# Shaping a nanobody loop against a RelE/ParE family toxin

This site asks a binder to cover aromatic side chains while also satisfying the polar groups beside them. Its helices present a tryptophan and a tyrosine, and the neighbouring strands and loops add histidines, a glutamine and charges of both signs. The target is a type II toxin-antitoxin system RelE/ParE family toxin from a Chloroflexia bacterium, and the binder is a 125-residue nanobody.

Target sequence: MSARRIAVELSGAALRDVDGILLHTRRTWGKGQQTVYRAVIYQMLEMLSQHPLAGGPRDDLFPGCRGMQIEQHVIYYYQPNDTTIVVRRILHSRQDASAAVQDPGR

Starting nanobody: QVQLVESGGGSVQAGGSLRLSCAASGSISSIYTMGWFRQAPGKEREGVAALNTRRGTTYYADSVKGRFTVSLDNAKNTVYLQMNSLKPEDTALYYCAAKDRNTTIPPFPEAVDYWGQGTQVTVSA

All structures and effects on binding described here come from computer prediction, not laboratory measurement. Numbering runs sequentially along each chain and follows no antibody scheme.

The starting nanobody binds mainly through its CDR3 loop, while its framework residues F37, G47 and D62 meet the target around T28 and W29. Each variant is built on and compared with the baseline, the best design so far. Mutated positions always belong to the binder, and the residues they contact belong to the target.

## A to V at position 50, P to L at 107, D to N at 113

A50, in CDR2, grazes the target's W29. In CDR3, the P107 backbone hydrogen-bonds to W29, and D113 forms a salt bridge with R94. Predicted binding is much weaker, and no reliable complex emerges. Losing the proline's rigidity or the aspartate's charge could each contribute.

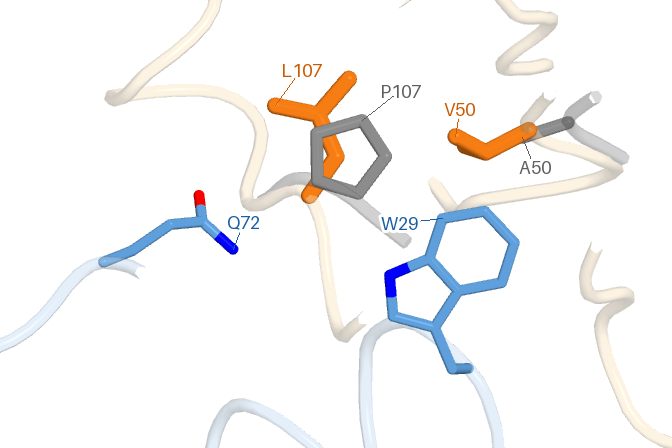
P to L at 107 and A to V at 50 near W29 and Q72, with old side chains gray, new ones orange and target residues blue. Only one of the repeated predictions is pictured each time, with dashes for its possible hydrogen bonds; the text follows the consensus of the predictions, so the two can differ.

## Y to S at position 59, I to R at 105, E to R at 110

Y59, in CDR2, brushes W29, while I105 rests against Y37 and E71. E110 lies against H24 and H92, hydrogen-bonding to H24 and, through its backbone, to R94. The variant underperforms badly in silico, leaving its placement uncertain. A charge replacing nonpolar I105 and a charge reversal near the target's R94 are both plausible causes.

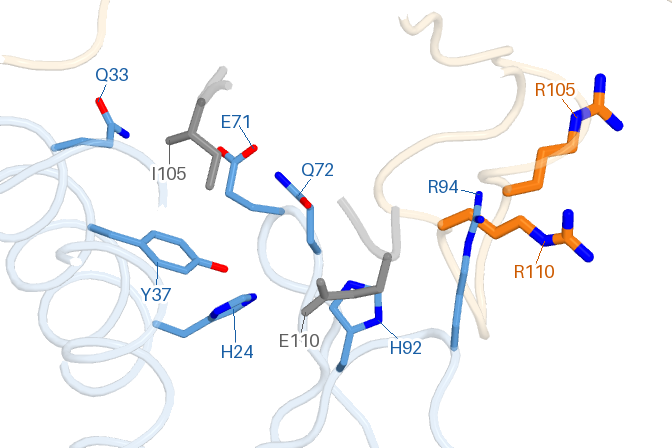
E to R at 110 and I to R at 105, overlaid on the baseline pose near H24, Y37, E71 and R94.

## P to R at position 106, P to F at 109, D to I at 113

P106 sits against W29 and Q33, with a backbone hydrogen bond to Q72. P109 touches T28, and D113 pairs with R94. These mutations are predicted to diminish binding sharply, with no dependable pose. Proline restricts backbone rotation, so removing two may loosen the loop, though the salt bridge partner goes too.

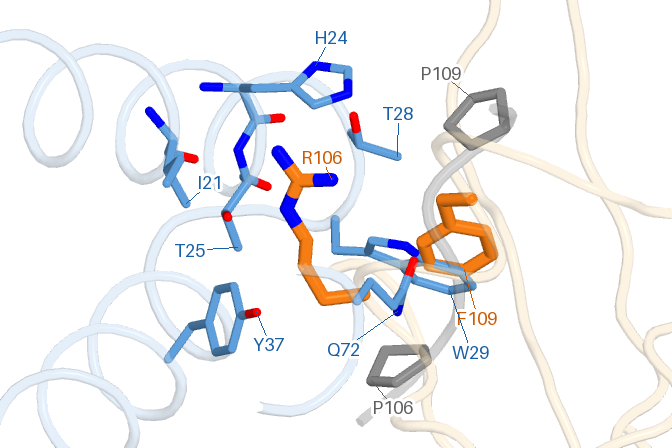
P to R at 106 and P to F at 109, overlaid on the baseline pose near T28, W29 and Q72.

## K to D at position 99, I to K at 105, F to N at 108

K99, in CDR3, sits near the like-charged R94, and I105 covers Y37 and E71. F108 nestles among H24, T25, T28, Y37, Q72 and H73, its backbone bonded to Q72. This is a far poorer predicted binder, without a credible docking position. Any electrostatic relief at 99 is probably outweighed by making two hydrophobic contact residues polar.

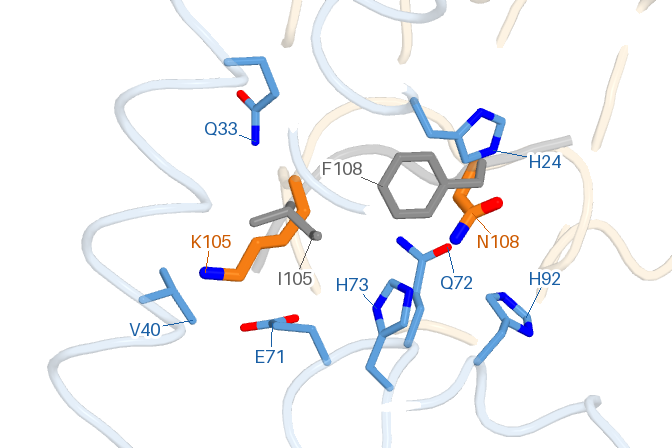
F to N at 108 and I to K at 105, overlaid on the baseline pose near H24, E71, Q72 and H73.

## T to I at position 104, E to I at 110, V to P at 112

T104 hydrogen-bonds to E71 through both side chain and backbone. E110 bonds to H24, and the backbones of E110 and V112 bond to R94. Predicted binding is far weaker, and the arrangement is unresolved. Isoleucine side chains cannot hydrogen-bond, and proline constrains the backbone, so each mutation may disturb this polar network.

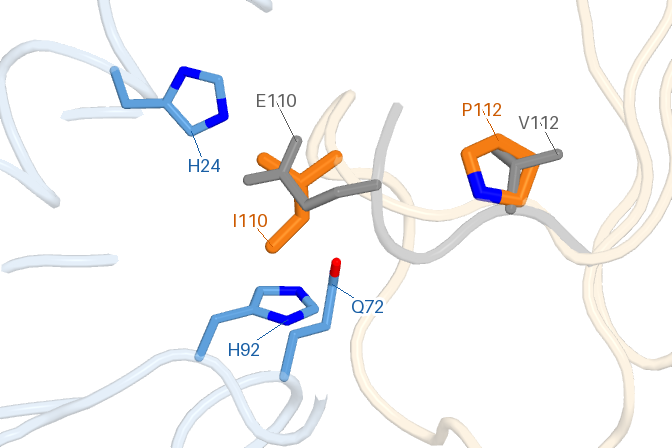
E to I at 110 and V to P at 112, overlaid on the baseline pose near H24, Q72 and H92.

## P to M at position 106

The P106 ring lies against W29 and Q33, and its backbone bonds to Q72. This single mutation makes a much poorer predicted binder with no trustworthy pose. Methionine is also nonpolar, which suggests that proline's compact shape or backbone restraint matters more than hydrophobicity.

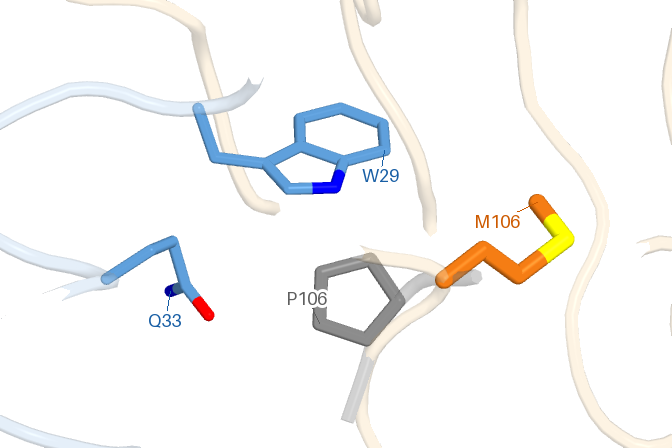
P to M at 106, beside W29 and Q33.

## T to Y at position 103, P to V at 106, A to L at 111

T103 skims E71, and P106 contacts W29, Q33 and Q72. A111 touches Q72 and bonds to R94 through its backbone. In silico the variant underperforms by a wide margin and finds no convincing fit. Losing P106 may be enough, although leucine could also crowd the polar surroundings of 111.

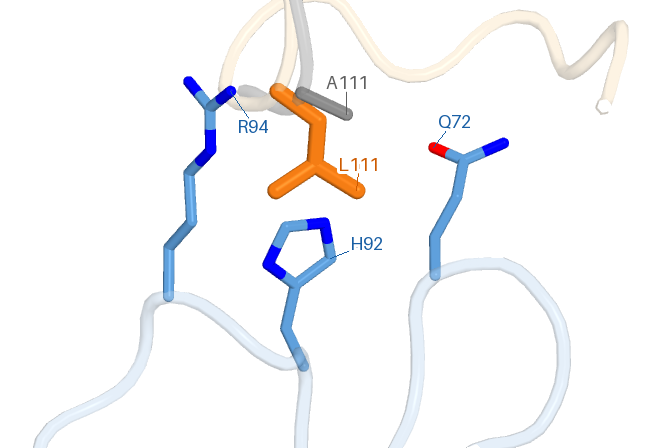
A to L at 111, overlaid on the baseline pose near Q72, H92 and R94.

## P to L at position 107

P107 contacts the target through a backbone hydrogen bond to W29. On its own, the mutation is predicted to diminish binding greatly, and the complex becomes uncertain. Leucine could in principle make the same bond, so proline probably helps by holding the backbone in place. This mutation could by itself account for the first variant's result.

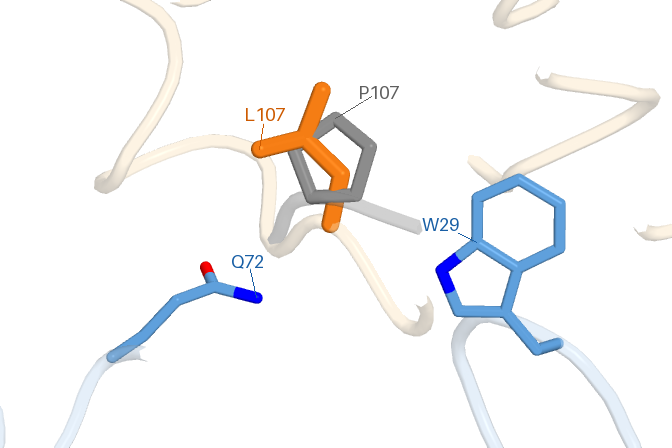
P to L at 107, beside W29 and Q72.

## F to K at position 108

The F108 ring fills a pocket lined by H24, T25, T28, Y37, Q72 and H73. With lysine, predicted binding is much weaker and no pose is well supported. Like the earlier asparagine, lysine lacks the broad nonpolar face that this partly aromatic pocket appears to need.

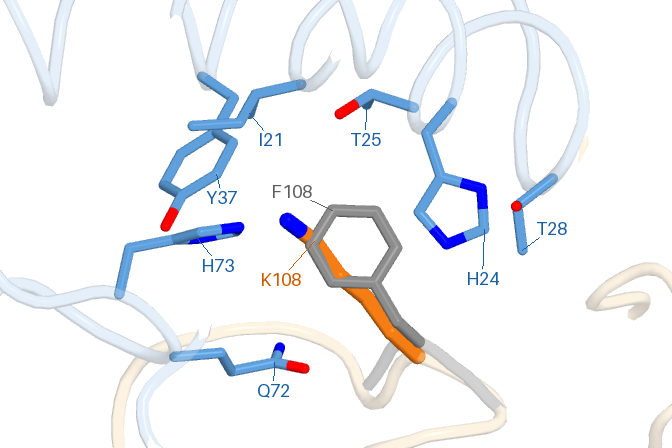
F to K at 108, overlaid on the baseline pose among H24, T25, T28, Y37, Q72 and H73.

## A to S at position 111

A111 rests against Q72, with its backbone bonded to R94. Serine is predicted to boost binding, and this variant becomes the baseline. S111 keeps those contacts and adds hydrogen bonds to Q72 and H92. A hydroxyl likely suits the spot because it reaches both polar partners with little added bulk.

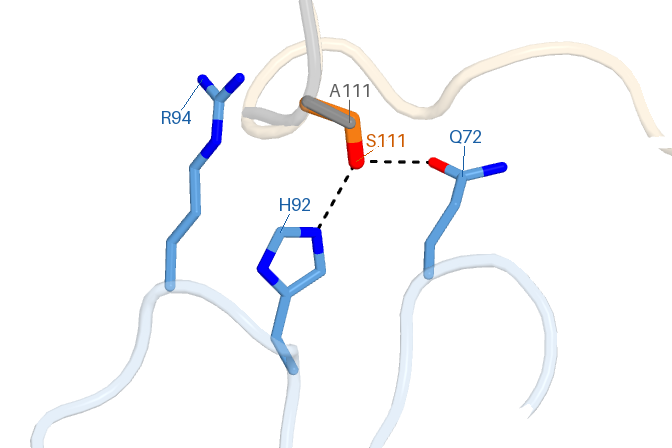
A to S at 111, beside Q72, H92 and R94.

## R to P at position 101, T to V at 103, I to L at 105

In CDR3, R101 grazes Q69, T103 brushes E71 and Q72, and I105 lies against Y37 and E71. The combination strongly underperforms in silico.

P101 makes no lasting contact and V103 only skims E71, but L105 adds packing with V36 and V40 and a backbone bond to E71. The binder's F108 gains contact with T28, while its D62 loses a bond to the target's G32 backbone. The contacts do not readily explain so large a drop.

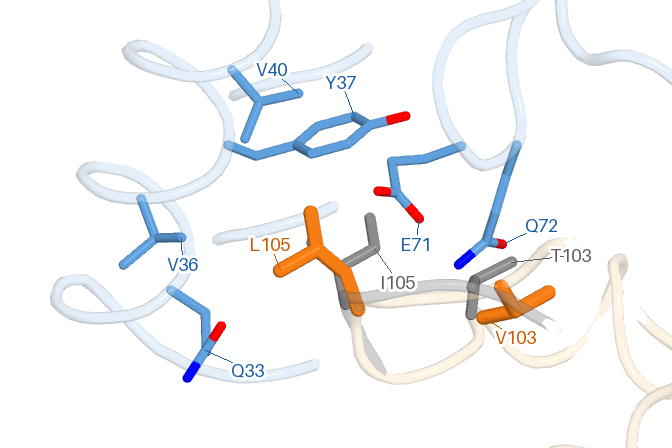
I to L at 105 and T to V at 103, near V36, Y37, V40 and E71.

## K to M at position 99, R to S at 101, I to V at 105

K99 is close to the positively charged R94, R101 just reaches Q69, and I105 covers Y37 and E71. Predicted binding is stronger, so all three mutations enter the baseline. Neither M99 nor S101 holds a steady contact, and V105 keeps isoleucine's partners. Less repulsion from R94 is a plausible reason, but no mutation is tested separately.

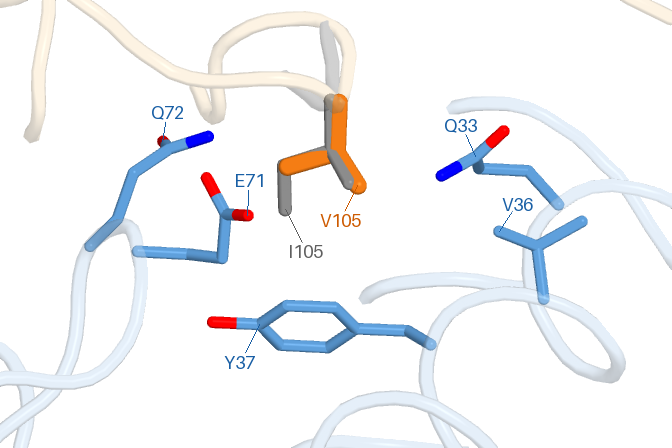
I to V at 105, near Y37 and E71.

## T to R at position 104, E to W at 110, D to W at 113

T104 hydrogen-bonds to E71, E110 bonds to H24 and R94, and D113 pairs with the R94 charge. The result is a far poorer predicted binder.

R104 gains a salt bridge with E71. However, W110 touches H24 and H92 without the H24 hydrogen bond, and W113 merely leans on R94. The binder also loses F108's packing with Q72 and S111's backbone bond to R94. Bulky rings seem a poor substitute for acids on this polar patch.

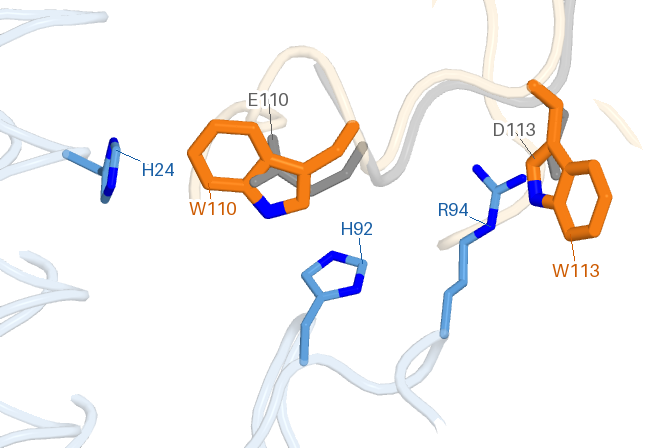
E to W at 110 and D to W at 113, beside H24, H92 and R94.

## T to D at position 103

In the current baseline, T103 rests against E71. Predicted binding is essentially unchanged, and the baseline keeps threonine. D103 holds the contact despite placing like charges together, perhaps because water screens them at the edge of the interface.

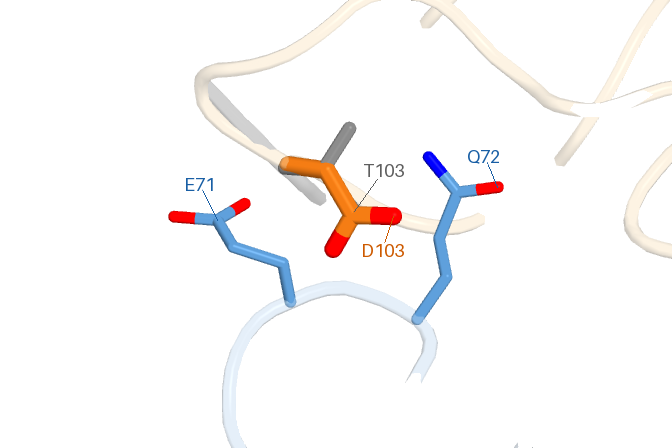
T to D at 103, beside E71 and Q72.

## P to R at position 106, S to K at 111, D to E at 113

P106 contacts W29, Q33 and Q72, S111 bonds to Q72, H92 and R94, and D113 pairs with R94. The variant falls far below the baseline in silico, with no reliable pose. Losing the proline and placing a long, positive lysine near R94 are both suspects, so little can be learned about glutamate at 113.

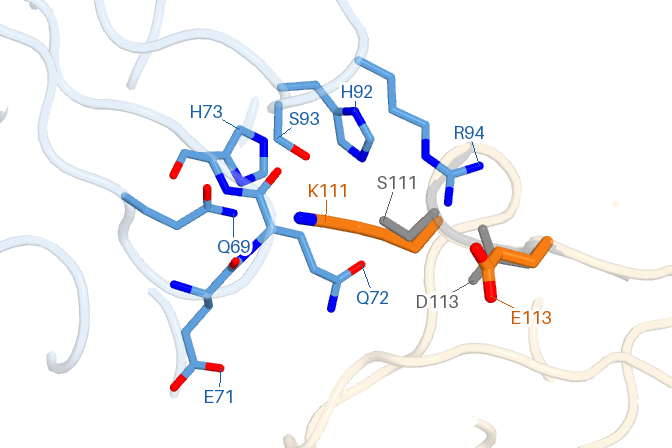
S to K at 111 and D to E at 113, overlaid on the baseline pose near Q72, H92 and R94.

## P to T at position 106, E to N at 110

P106 lies on W29 and Q33 and bonds to Q72, while E110 engages H24, H92 and R94. Together the mutations are predicted to diminish binding.

T106 preserves proline's contacts, whereas N110 hydrogen-bonds to H92 but lets go of H24 and R94. The binder's T103 gains bonds to E71 and Q72, and its P107 gains packing with W29. These gains apparently fail to offset a looser loop, the lost contacts at 110, or both.

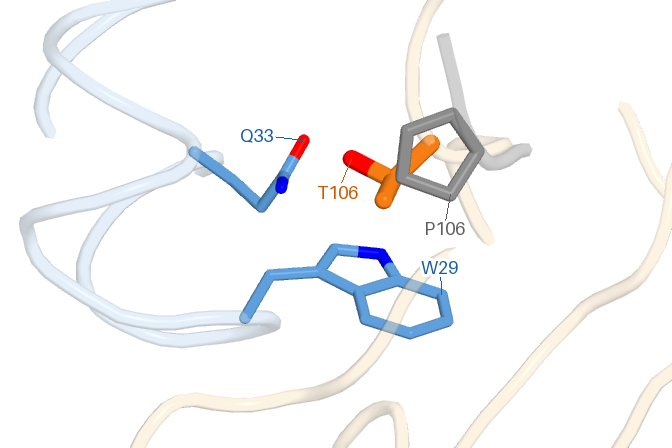
P to T at 106, beside W29 and Q33.

## P to Y at position 106, P to V at 107

Both prolines meet W29, P106 by packing and P107 through its backbone, and P106 also contacts Q33 and Q72. Predicted binding is much weaker. Both backbone hydrogen bonds survive, and Y106 still touches Q33, but it no longer rests on W29. That loss and greater loop flexibility are the likely costs.

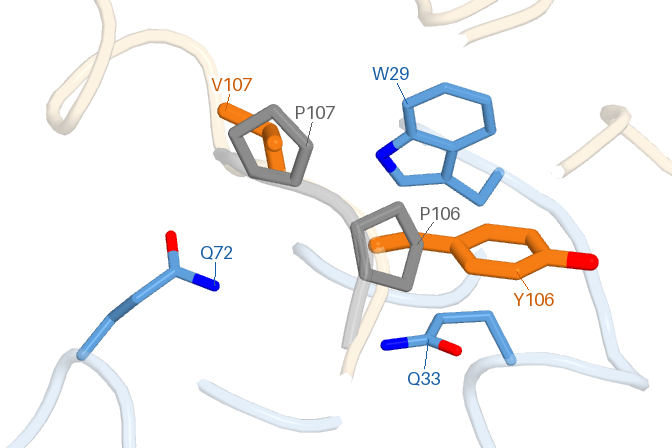
P to Y at 106 and P to V at 107, near W29, Q33 and Q72.

## P to W at position 107, S to A at 111

The P107 backbone bonds to W29, and S111 bonds to Q72, H92 and R94. This pair makes a much poorer predicted binder whose placement is unclear. Alanine gives up the hydroxyl, but the starting design docks with A111, so replacing the proline is probably the larger problem.

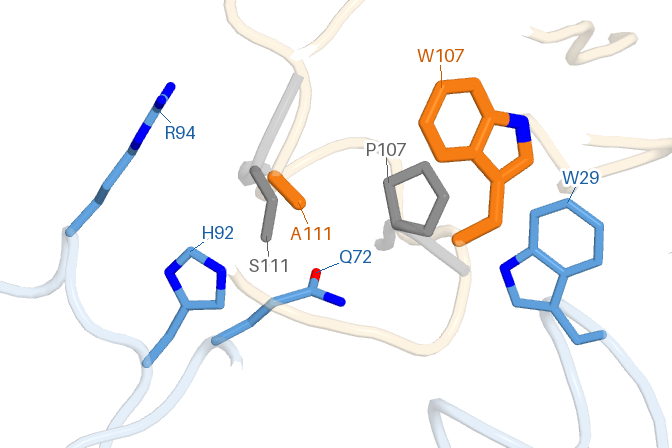
S to A at 111 and P to W at 107, overlaid on the baseline pose near W29, Q72, H92 and R94.

## V to I at position 105, V to I at 112

V105 lies against Y37 and E71, and in this baseline V112 only grazes R94. The variant outperforms the baseline in silico and replaces it. I105 keeps the same partners, I112 restores the starting design's backbone bond to R94, and the binder's P107 gains packing with W29. Slightly larger branched side chains may seat the loop better, though their separate contributions are unknown.

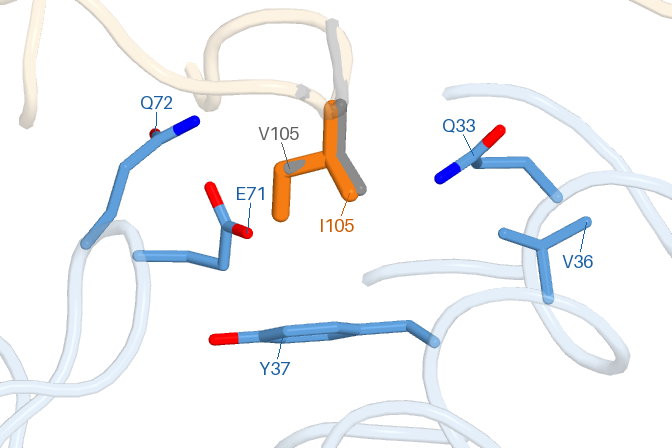
V to I at 105, near Y37 and E71.

## The resulting design

The best design overall carries K to M at position 99, R to S at 101, A to S at 111 and V to I at 112, with position 105 back to isoleucine. Its predicted binding is far stronger than the starting nanobody's, and its interface is modelled with confidence.

Final nanobody: QVQLVESGGGSVQAGGSLRLSCAASGSISSIYTMGWFRQAPGKEREGVAALNTRRGTTYYADSVKGRFTVSLDNAKNTVYLQMNSLKPEDTALYYCAAMDSNTTIPPFPESIDYWGQGTQVTVSA

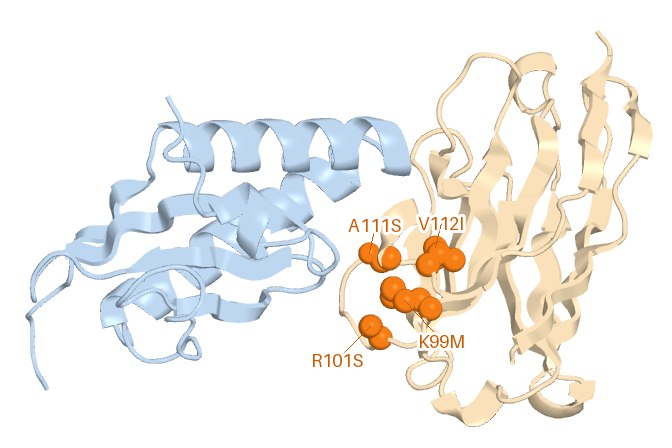
The whole final complex, with the target pale blue, the binder pale orange and side chains that differ from the start as orange spheres.

## What this target wants from a binder

The predictions favor a rigid CDR3 core, with P106 and P107 against the target's W29 and an aromatic F108 in the pocket formed by H24, T25, Y37, Q72 and H73. Beside them, a branched hydrophobic residue at 105, isoleucine or valine, suits Y37. The binder's F37, G47, A61 and D62 support the interface along the target's T28 to G32, but are never varied.

Around that core, the predictions favor matched polar groups: T104 for E71, a small hydroxyl at 111 for Q72 and H92, and acids at 110 and 113 for H24 and R94 respectively. Neutral residues at 99 and 101 and isoleucine at 112 also appear helpful. Apart from S111, these preferences rest on combined mutations and are less certain.

The computed results argue against replacing P106 or P107, making position 108 polar, or putting bulky or positive side chains at 110 and 111. Extra contacts alone do not ensure stronger predicted binding.